# Tuning a nanobody against a helix-turn-helix regulator

A leucine on one of the target's helices lay at the heart of this site, with two glutamates and an arginine close by. The target was a helix-turn-helix transcriptional regulator from Burkholderiaceae, possibly a single domain of it, and the binder was a nanobody. All structures and binding effects here were computed, and would need confirming by experiment.

Target sequence: MLLRKAFGLSVSSERKARNLTQAELAELANVHLSALSALERGLRPANMDTMETVSKALGVPLSILFRRAEDLLETNPSR

Starting nanobody: DVQLQASGGGSVQAGGSLRLSCVASQNLSRFKLLGWYRQVPGSQRERVALIIREKITYAGSVEGRFTISRDNAKNSIYLQMNNLKPEDSAVYYCRAYNSDDYWGQGTQVTVSS

Predicted starting complex, target first:
Amino acid sequence: MLLRKAFGLSVSSERKARNLTQAELAELANVHLSALSALERGLRPANMDTMETVSKALGVPLSILFRRAEDLLETNPSR
Amino acid sequence: DVQLQASGGGSVQAGGSLRLSCVASQNLSRFKLLGWYRQVPGSQRERVALIIREKITYAGSVEGRFTISRDNAKNSIYLQMNNLKPEDSAVYYCRAYNSDDYWGQGTQVTVSS
Repeated sequence: MLLRKAFGLSVSSERKARNLTQAELAELANVHLSALSALERGLRPANMDTMETVSKALGVPLSILFRRAEDLLETNPSR
Repeated sequence: DVQLQASGGGSVQAGGSLRLSCVASQNLSRFKLLGWYRQVPGSQRERVALIIREKITYAGSVEGRFTISRDNAKNSIYLQMNNLKPEDSAVYYCRAYNSDDYWGQGTQVTVSS
């Protein structure tokens, strides 16, 4: 599993725990819906500013989102 | 610590109207998302009407019939529900979100045909 995929899964998990659609989180974070969708699916690299604004909108520190992503990589090694 | 008190539910015949109110214990301007959700027993809560920052959105099933509004002076949000249908029967919950997530206790709406 690539890090960007694991990070996207961490964001998706936290968003769903807060009963937010992607459209709602995109509005809260003031980012385009397409950018959030791509971030959650790990389809393209996301810039740091986008990751920060999403982290703030979720109320989850960016360090915690990355910690959870790294935990996923440890339990799902593929390369 | 934020408390939300929902009220205004009741029983009404199809085609009728109700106005729900939700009073917050703090100033509404601190919340980025304010809104109403509803839940029928055995289902997940579904969104009805939201104010996110300055943008208002509605579920398709209620658009044109329901209107969300707020009164910052009274720390209150409202849901005006017109042309009510039996499928609108549910417990209605208000929500306020600003990274922390707050919910009201719910108010029952029952629409009879």

Numbering runs sequentially along each chain, without an antibody scheme, and every mutation was on the nanobody.

In the starting model, nanobody Leu33, Ile52 and Tyr97 surrounded the target's Leu28, while Arg53 hydrogen-bonded to its backbone. Nanobody Leu50 and Arg47 met target Glu24, the latter through a salt bridge, and Arg95 bonded to the backbone of target Arg18. Each candidate was built on and compared with the best design so far, called the reference.

## 1. Leu33Arg and Tyr97Phe

Leu33Arg with Tyr97Phe gave a far poorer predicted binder, which could not be placed reliably on the target. Leu33, in CDR1, had rested against target Leu28, where a charged arginine was plausibly unwelcome. Phenylalanine kept the CDR3 ring but lacked the hydroxyl, and Tyr97 had hydrogen-bonded to the backbone of target Ala57 and Leu58. The two effects could not be separated.

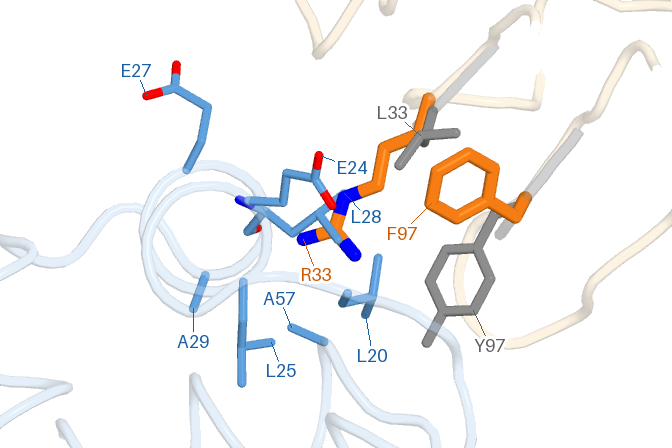
Tyr97Phe and Leu33Arg overlaid on the reference pose near target Leu20, Leu28 and Ala57, with old side chains gray, new ones orange and target residues blue. These views use one predicted model apiece and draw its polar contacts as dashes; the text goes by what most predictions agree on, which may be fewer bonds.

## 2. Ile52Val, Tyr97Ser and Ser99Tyr

With Ile52Val, Tyr97Ser and Ser99Tyr, the nanobody was much less likely to bind, by the model. Ile52, in CDR2, had spanned target Glu24, Glu27 and Leu28, and Tyr97 had covered target Arg18 and Leu28. Shrinking both probably removed useful packing, though no dependable pose emerged to check. Ser99 had only grazed the target.

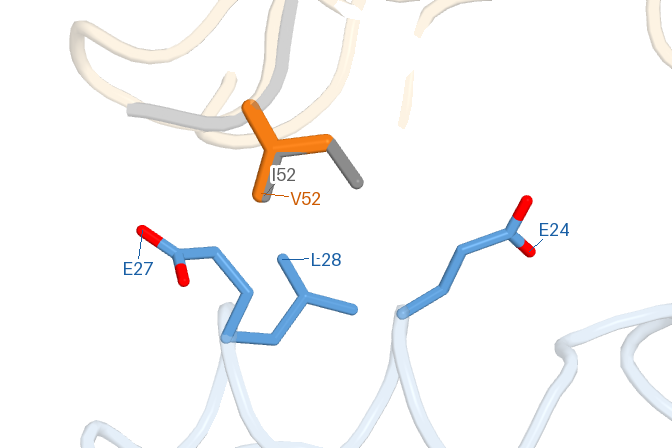
Ile52Val on the reference pose, beside target Glu24, Glu27 and Leu28.

## 3. Leu33Val and Lys55Tyr

Leu33Val plus Lys55Tyr was predicted to bind far more weakly, and its position on the target was uncertain. The shorter valine may have struggled to reach target Leu28. Lys55, in CDR2, had only brushed target Glu27, but tyrosine also took away a positive charge near that acid.

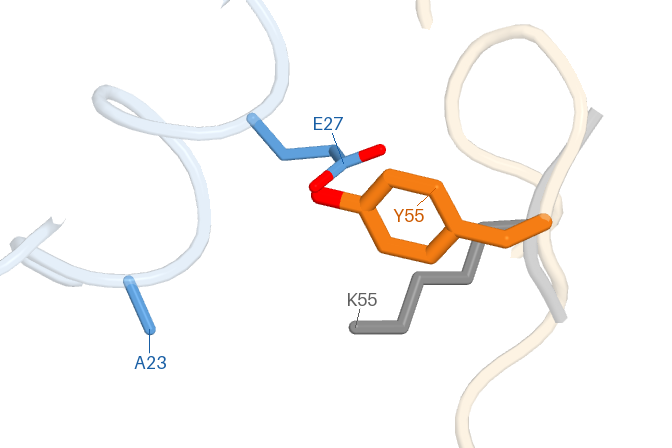
Lys55Tyr on the reference pose, near target Ala23 and Glu27.

## 4. Leu28Ile and Tyr97Arg

The pairing of Leu28Ile and Tyr97Arg was far inferior by the score, with no settled binding mode. The nanobody's own Leu28, in CDR1, had made no lasting contact, so suspicion fell on position 97. Arginine there would have brought like charge toward target Arg18 while removing a ring from the hydrophobic patch.

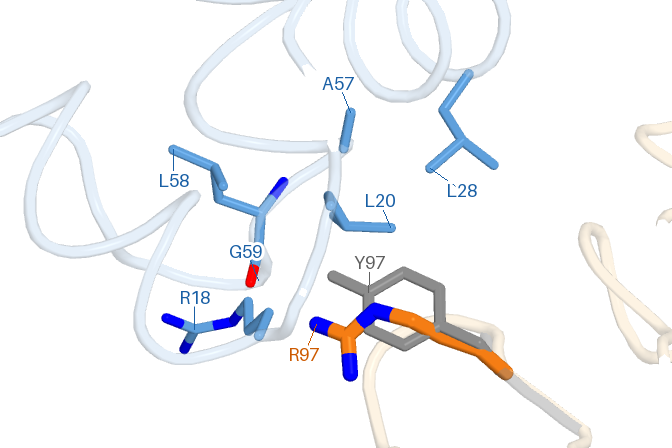
Tyr97Arg on the reference pose, among target Arg18, Leu20, Leu28 and Leu58.

## 5. Leu33Ile and Asp101Phe

Together, Leu33Ile and Asp101Phe were expected to reduce affinity sharply, and the complex was poorly defined. Isoleucine branches closer to the backbone than leucine, which may have altered the fit against target Leu28. Asp101, in CDR3, had no stable partner on the target, and the contacts left so large a drop unexplained.

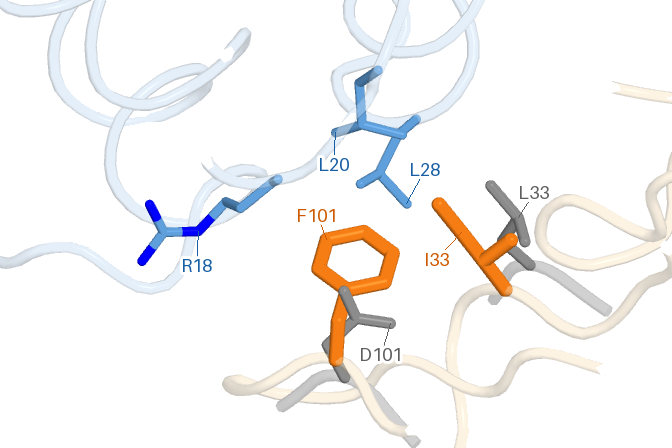
Leu33Ile and Asp101Phe with target Arg18, Leu20 and Leu28.

## 6. Arg53Glu and Tyr97Lys

Arg53Glu and Tyr97Lys made a much poorer predicted binder that lacked a trustworthy pose. Arg53, in CDR2, had bonded to the backbone of target Glu27 and Leu28. Glutamate would have faced the acidic Glu27, and lysine at 97 the basic target Arg18, so repulsion was possible at both sites.

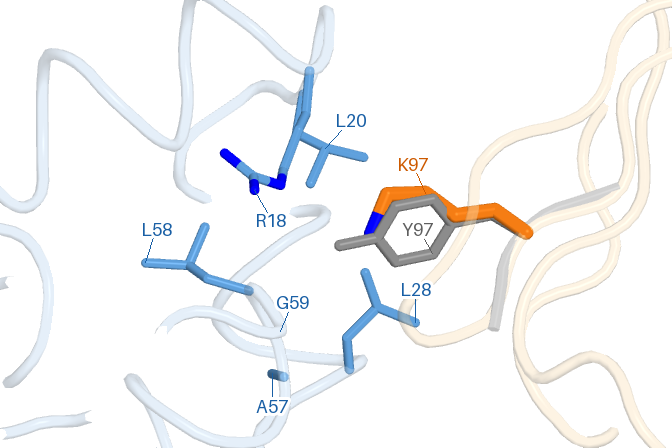
Tyr97Lys on the reference pose, near target Arg18, Leu28 and Leu58.

## 7. Lys32Trp, Tyr97Leu and Asp101Thr

The candidate carrying Lys32Trp, Tyr97Leu and Asp101Thr was predicted to bind much more weakly, with no clear placement. Lys32 had just skimmed target Leu28, and Asp101 had no regular contact. Leucine kept position 97 hydrophobic but lost the flat face that had lain against target Arg18. The bulky tryptophan could also have interfered.

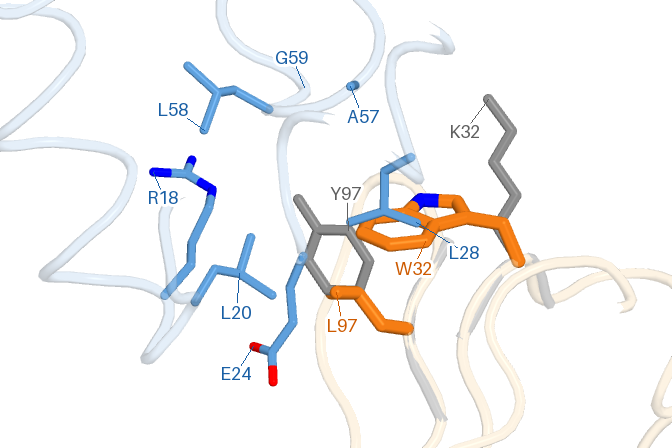
Tyr97Leu and Lys32Trp on the reference pose, with target Arg18, Glu24 and Leu28.

## 8. Leu33Arg, Arg95Pro and Tyr97His

Combining Leu33Arg, Arg95Pro and Tyr97His left the nanobody far less likely to bind, by the model, and without a credible pose. Both hydrophobic partners of target Leu28 changed here became more polar. Proline also could not replace Arg95's hydrogen bond to the backbone of target Arg18, and might have distorted the base of CDR3.

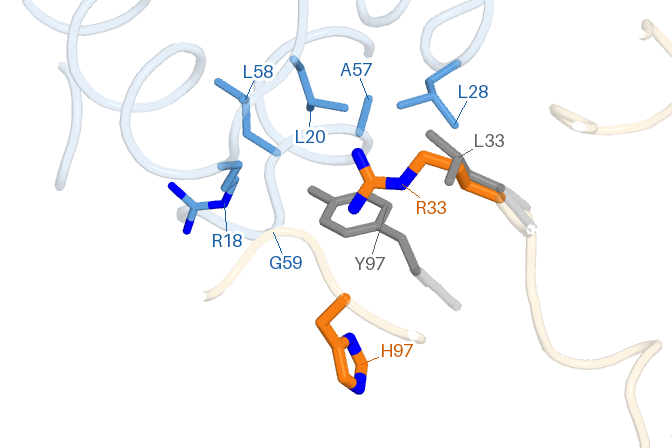
Tyr97His and Leu33Arg on the reference pose, near target Arg18, Leu20 and Leu28.

## 9. Arg95Glu, Tyr97Phe and Asp101Ser

Arg95Glu, Tyr97Phe and Asp101Ser produced a design greatly inferior by the score, whose docking remained unresolved. Arginine can donate hydrogen bonds to backbone carbonyls and glutamate normally cannot, so the link to target Arg18 was probably lost. The missing hydroxyl at 97 and the change at the noncontacting Asp101 could not be judged separately.

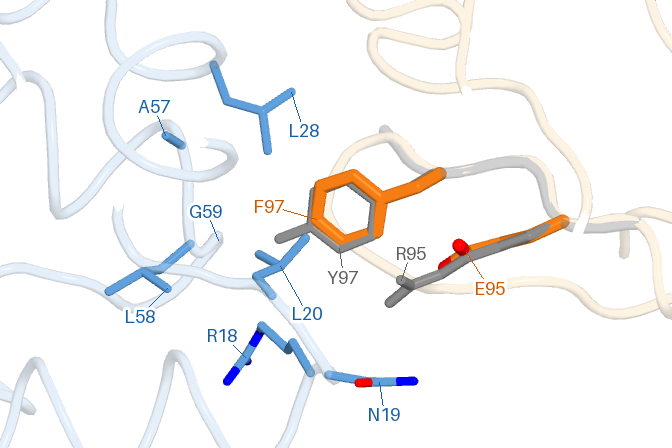
Tyr97Phe and Arg95Glu on the reference pose, beside target Arg18, Asn19 and Leu20.

## 10. Leu50Ile and Arg95Trp

A steep loss of affinity was expected from Leu50Ile with Arg95Trp, and no convincing complex formed in the model. Leu50, in CDR2, had leaned on target Glu24, a contact isoleucine would have reshaped. The rigid tryptophan seemed ill suited to reproducing Arg95's reach to the target Arg18 backbone.

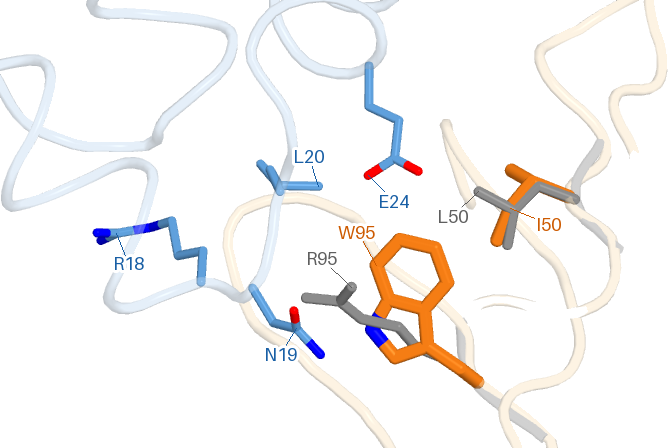
Arg95Trp and Leu50Ile on the reference pose, with target Arg18, Asn19 and Glu24.

## 11. Leu33Ile and Arg53Lys

Leu33Ile and Arg53Lys yielded a far poorer predicted binder with an uncertain pose. Both swaps preserved the general chemistry facing target Glu27 and Leu28, so the old contacts offered little explanation. Leu33Ile had also appeared in candidate 5, hinting that branching near the backbone fitted badly. The starting design was still the reference.

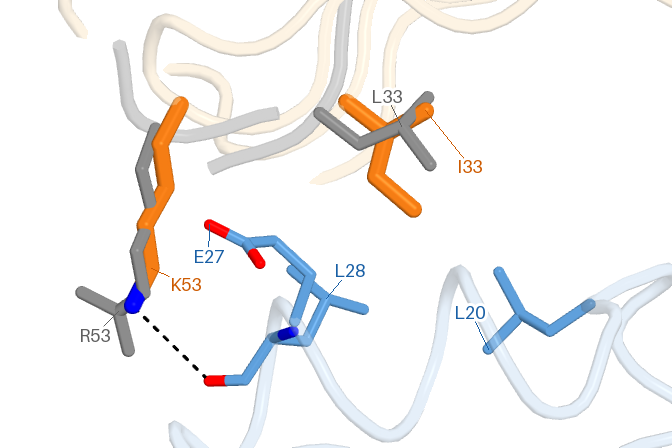
Arg53Lys and Leu33Ile near target Leu20, Glu27 and Leu28.

## 12. Arg53Trp and Tyr97Phe

Arg53Trp with Tyr97Phe was predicted to bind far more tightly and became the reference. Trp53 kept the hydrogen bonding to the backbone of target Glu27 and Leu28, and added packing against Glu27. Phe97 gave up the bonds to target Ala57 and Leu58, but touched Leu20 as well as Arg18 and Leu28.

A wholly nonpolar ring may have suited this leucine-rich patch, although neither mutation was tested alone. The result did suggest that the accompanying mutations had hurt candidates 1 and 9, which also carried Phe97.

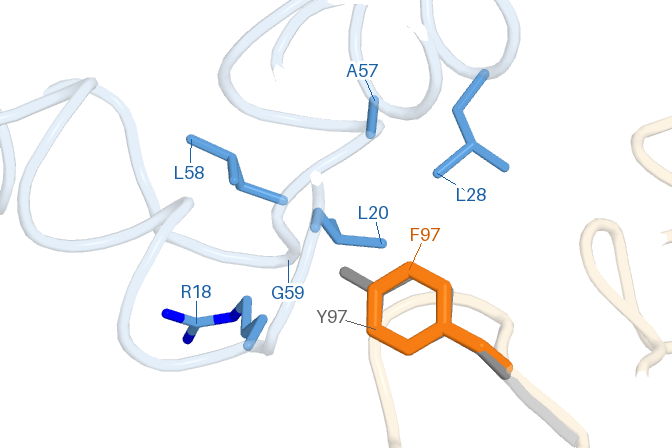
Tyr97Phe among target Arg18, Leu20, Leu28 and Leu58.

## 13. Leu33Phe, Trp53Arg and Tyr58Leu

Leu33Phe, Trp53Arg and Tyr58Leu gave a better predicted binder, and all three were carried forward. Position 33 traded its contact with target Leu28 for Leu20 and Glu24, perhaps because the ring reached farther. The restored Arg53 lay against target Leu28 and Asn30, without Trp53's backbone bonds, and nanobody Lys55 settled against target Glu27. Nanobody position 58 made no sustained contact before or after. Tryptophan at 53 was evidently dispensable in this combination.

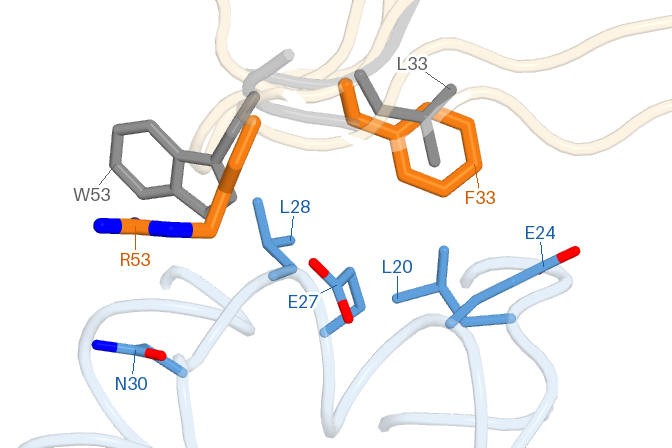
Trp53Arg and Leu33Phe with target Leu20, Glu24, Leu28 and Asn30.

## 14. Phe33Trp and Ser99Pro

Phe33Trp and Ser99Pro were expected to reduce affinity greatly, and left no reliable pose. Tryptophan may have overfilled the space beside target Leu20 and Glu24. Ser99 had by now been bonding to the backbone of target Lys56, and proline would have removed that bond while stiffening CDR3. The reference stayed unchanged.

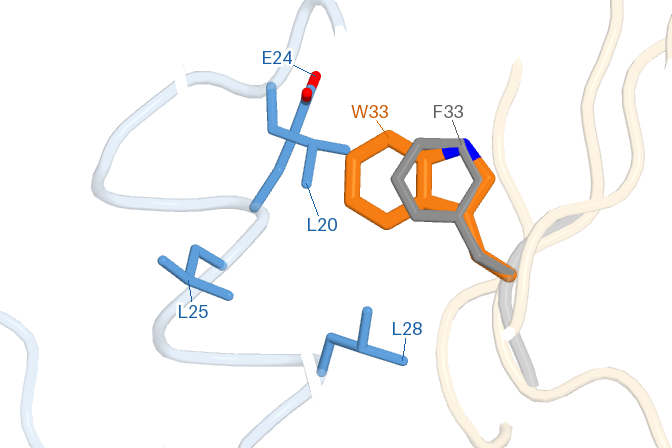
Phe33Trp on the reference pose, near target Leu20, Glu24 and Leu28.

## 15. Ser99Gly and Asp100Ser

With Ser99Gly and Asp100Ser, the nanobody was more likely to bind, by the model, and took over as the reference. Gly99 lost the bond to target Lys56 and only skirted Arg18 and Ala57 to Gly59, while position 100 still had no consistent contact. Elsewhere, nanobody Phe33 gained target Leu28. A more flexible CDR3 may have let the interface settle, but the local contacts did not explain the gain.

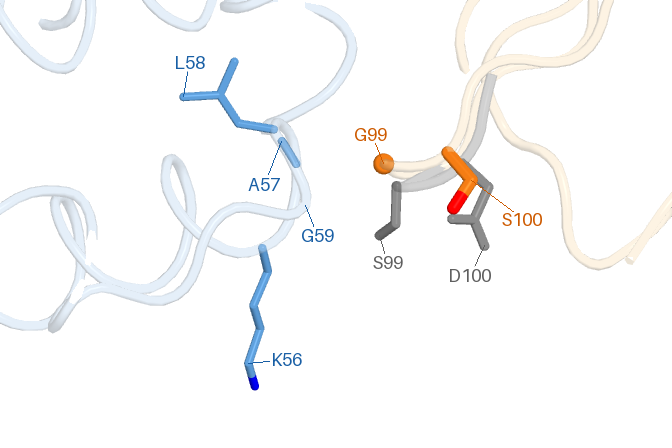
Ser99Gly and Asp100Ser near target Lys56, Ala57, Leu58 and Gly59.

## 16. Leu50Phe, Ile52Leu and Arg95Val

The set of Leu50Phe, Ile52Leu and Arg95Val was far inferior by the score and could not be positioned with confidence. The first two reshaped the surface that had met target Glu24, Glu27 and Leu28. Valine could not supply Arg95's hydrogen bonds, which now reached the backbone of both target Arg18 and Asn19. Any of these changes could have contributed.

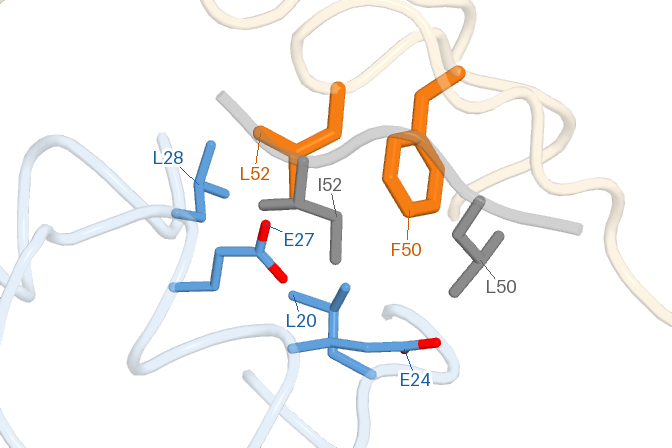
Ile52Leu and Leu50Phe beside target Glu24, Glu27 and Leu28.

## What the predictions favored

Candidate 15 was the best overall, a far better predicted binder than the start, with a confidently modelled interface. It carried Leu33Phe, Tyr58Leu, Tyr97Phe, Ser99Gly and Asp100Ser.

Final nanobody: DVQLQASGGGSVQAGGSLRLSCVASQNLSRFKFLGWYRQVPGSQRERVALIIREKITLAGSVEGRFTISRDNAKNSIYLQMNNLKPEDSAVYYCRAFNGSDYWGQGTQVTVSS

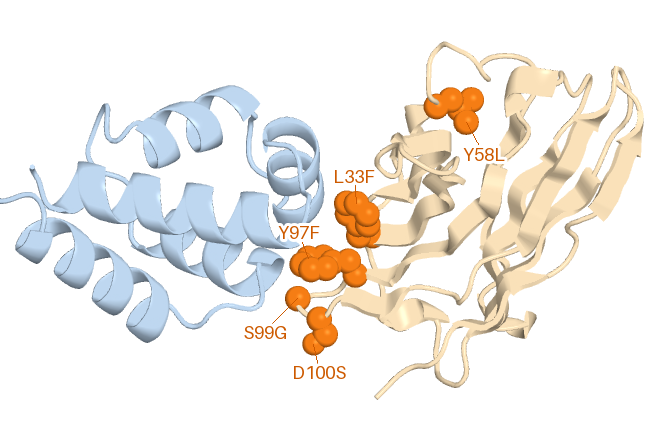
The whole final complex, with the target pale blue, the nanobody pale orange and side chains differing from the start as orange spheres.

The predictions favored hydrophobic packing around target Leu20 and Leu28. Nanobody Phe33 and Phe97 touched both, with Phe97 also reaching target Arg18 and Leu58. Nanobody Leu50 and Ile52 extended the packing along the helix bearing target Glu24 and Glu27.

Around that core, the model favored arginines. Nanobody Arg47 formed a salt bridge with target Glu24, while Arg53 formed one with target Glu27 and hydrogen-bonded to Asn30, though tryptophan also served at 53. Lys55 lay against target Glu27, and Arg95 held the backbone of target Arg18 and Asn19. Small residues at 99 and 100 accompanied a further gain.

Since mutations always came in groups, the cautions were inferences. The predictions argued against replacing Arg95, reshaping positions 50 and 52, or putting an acid at 53. They also disfavored arginine, valine, isoleucine or tryptophan at 33, and anything tried at 97 other than phenylalanine or tyrosine.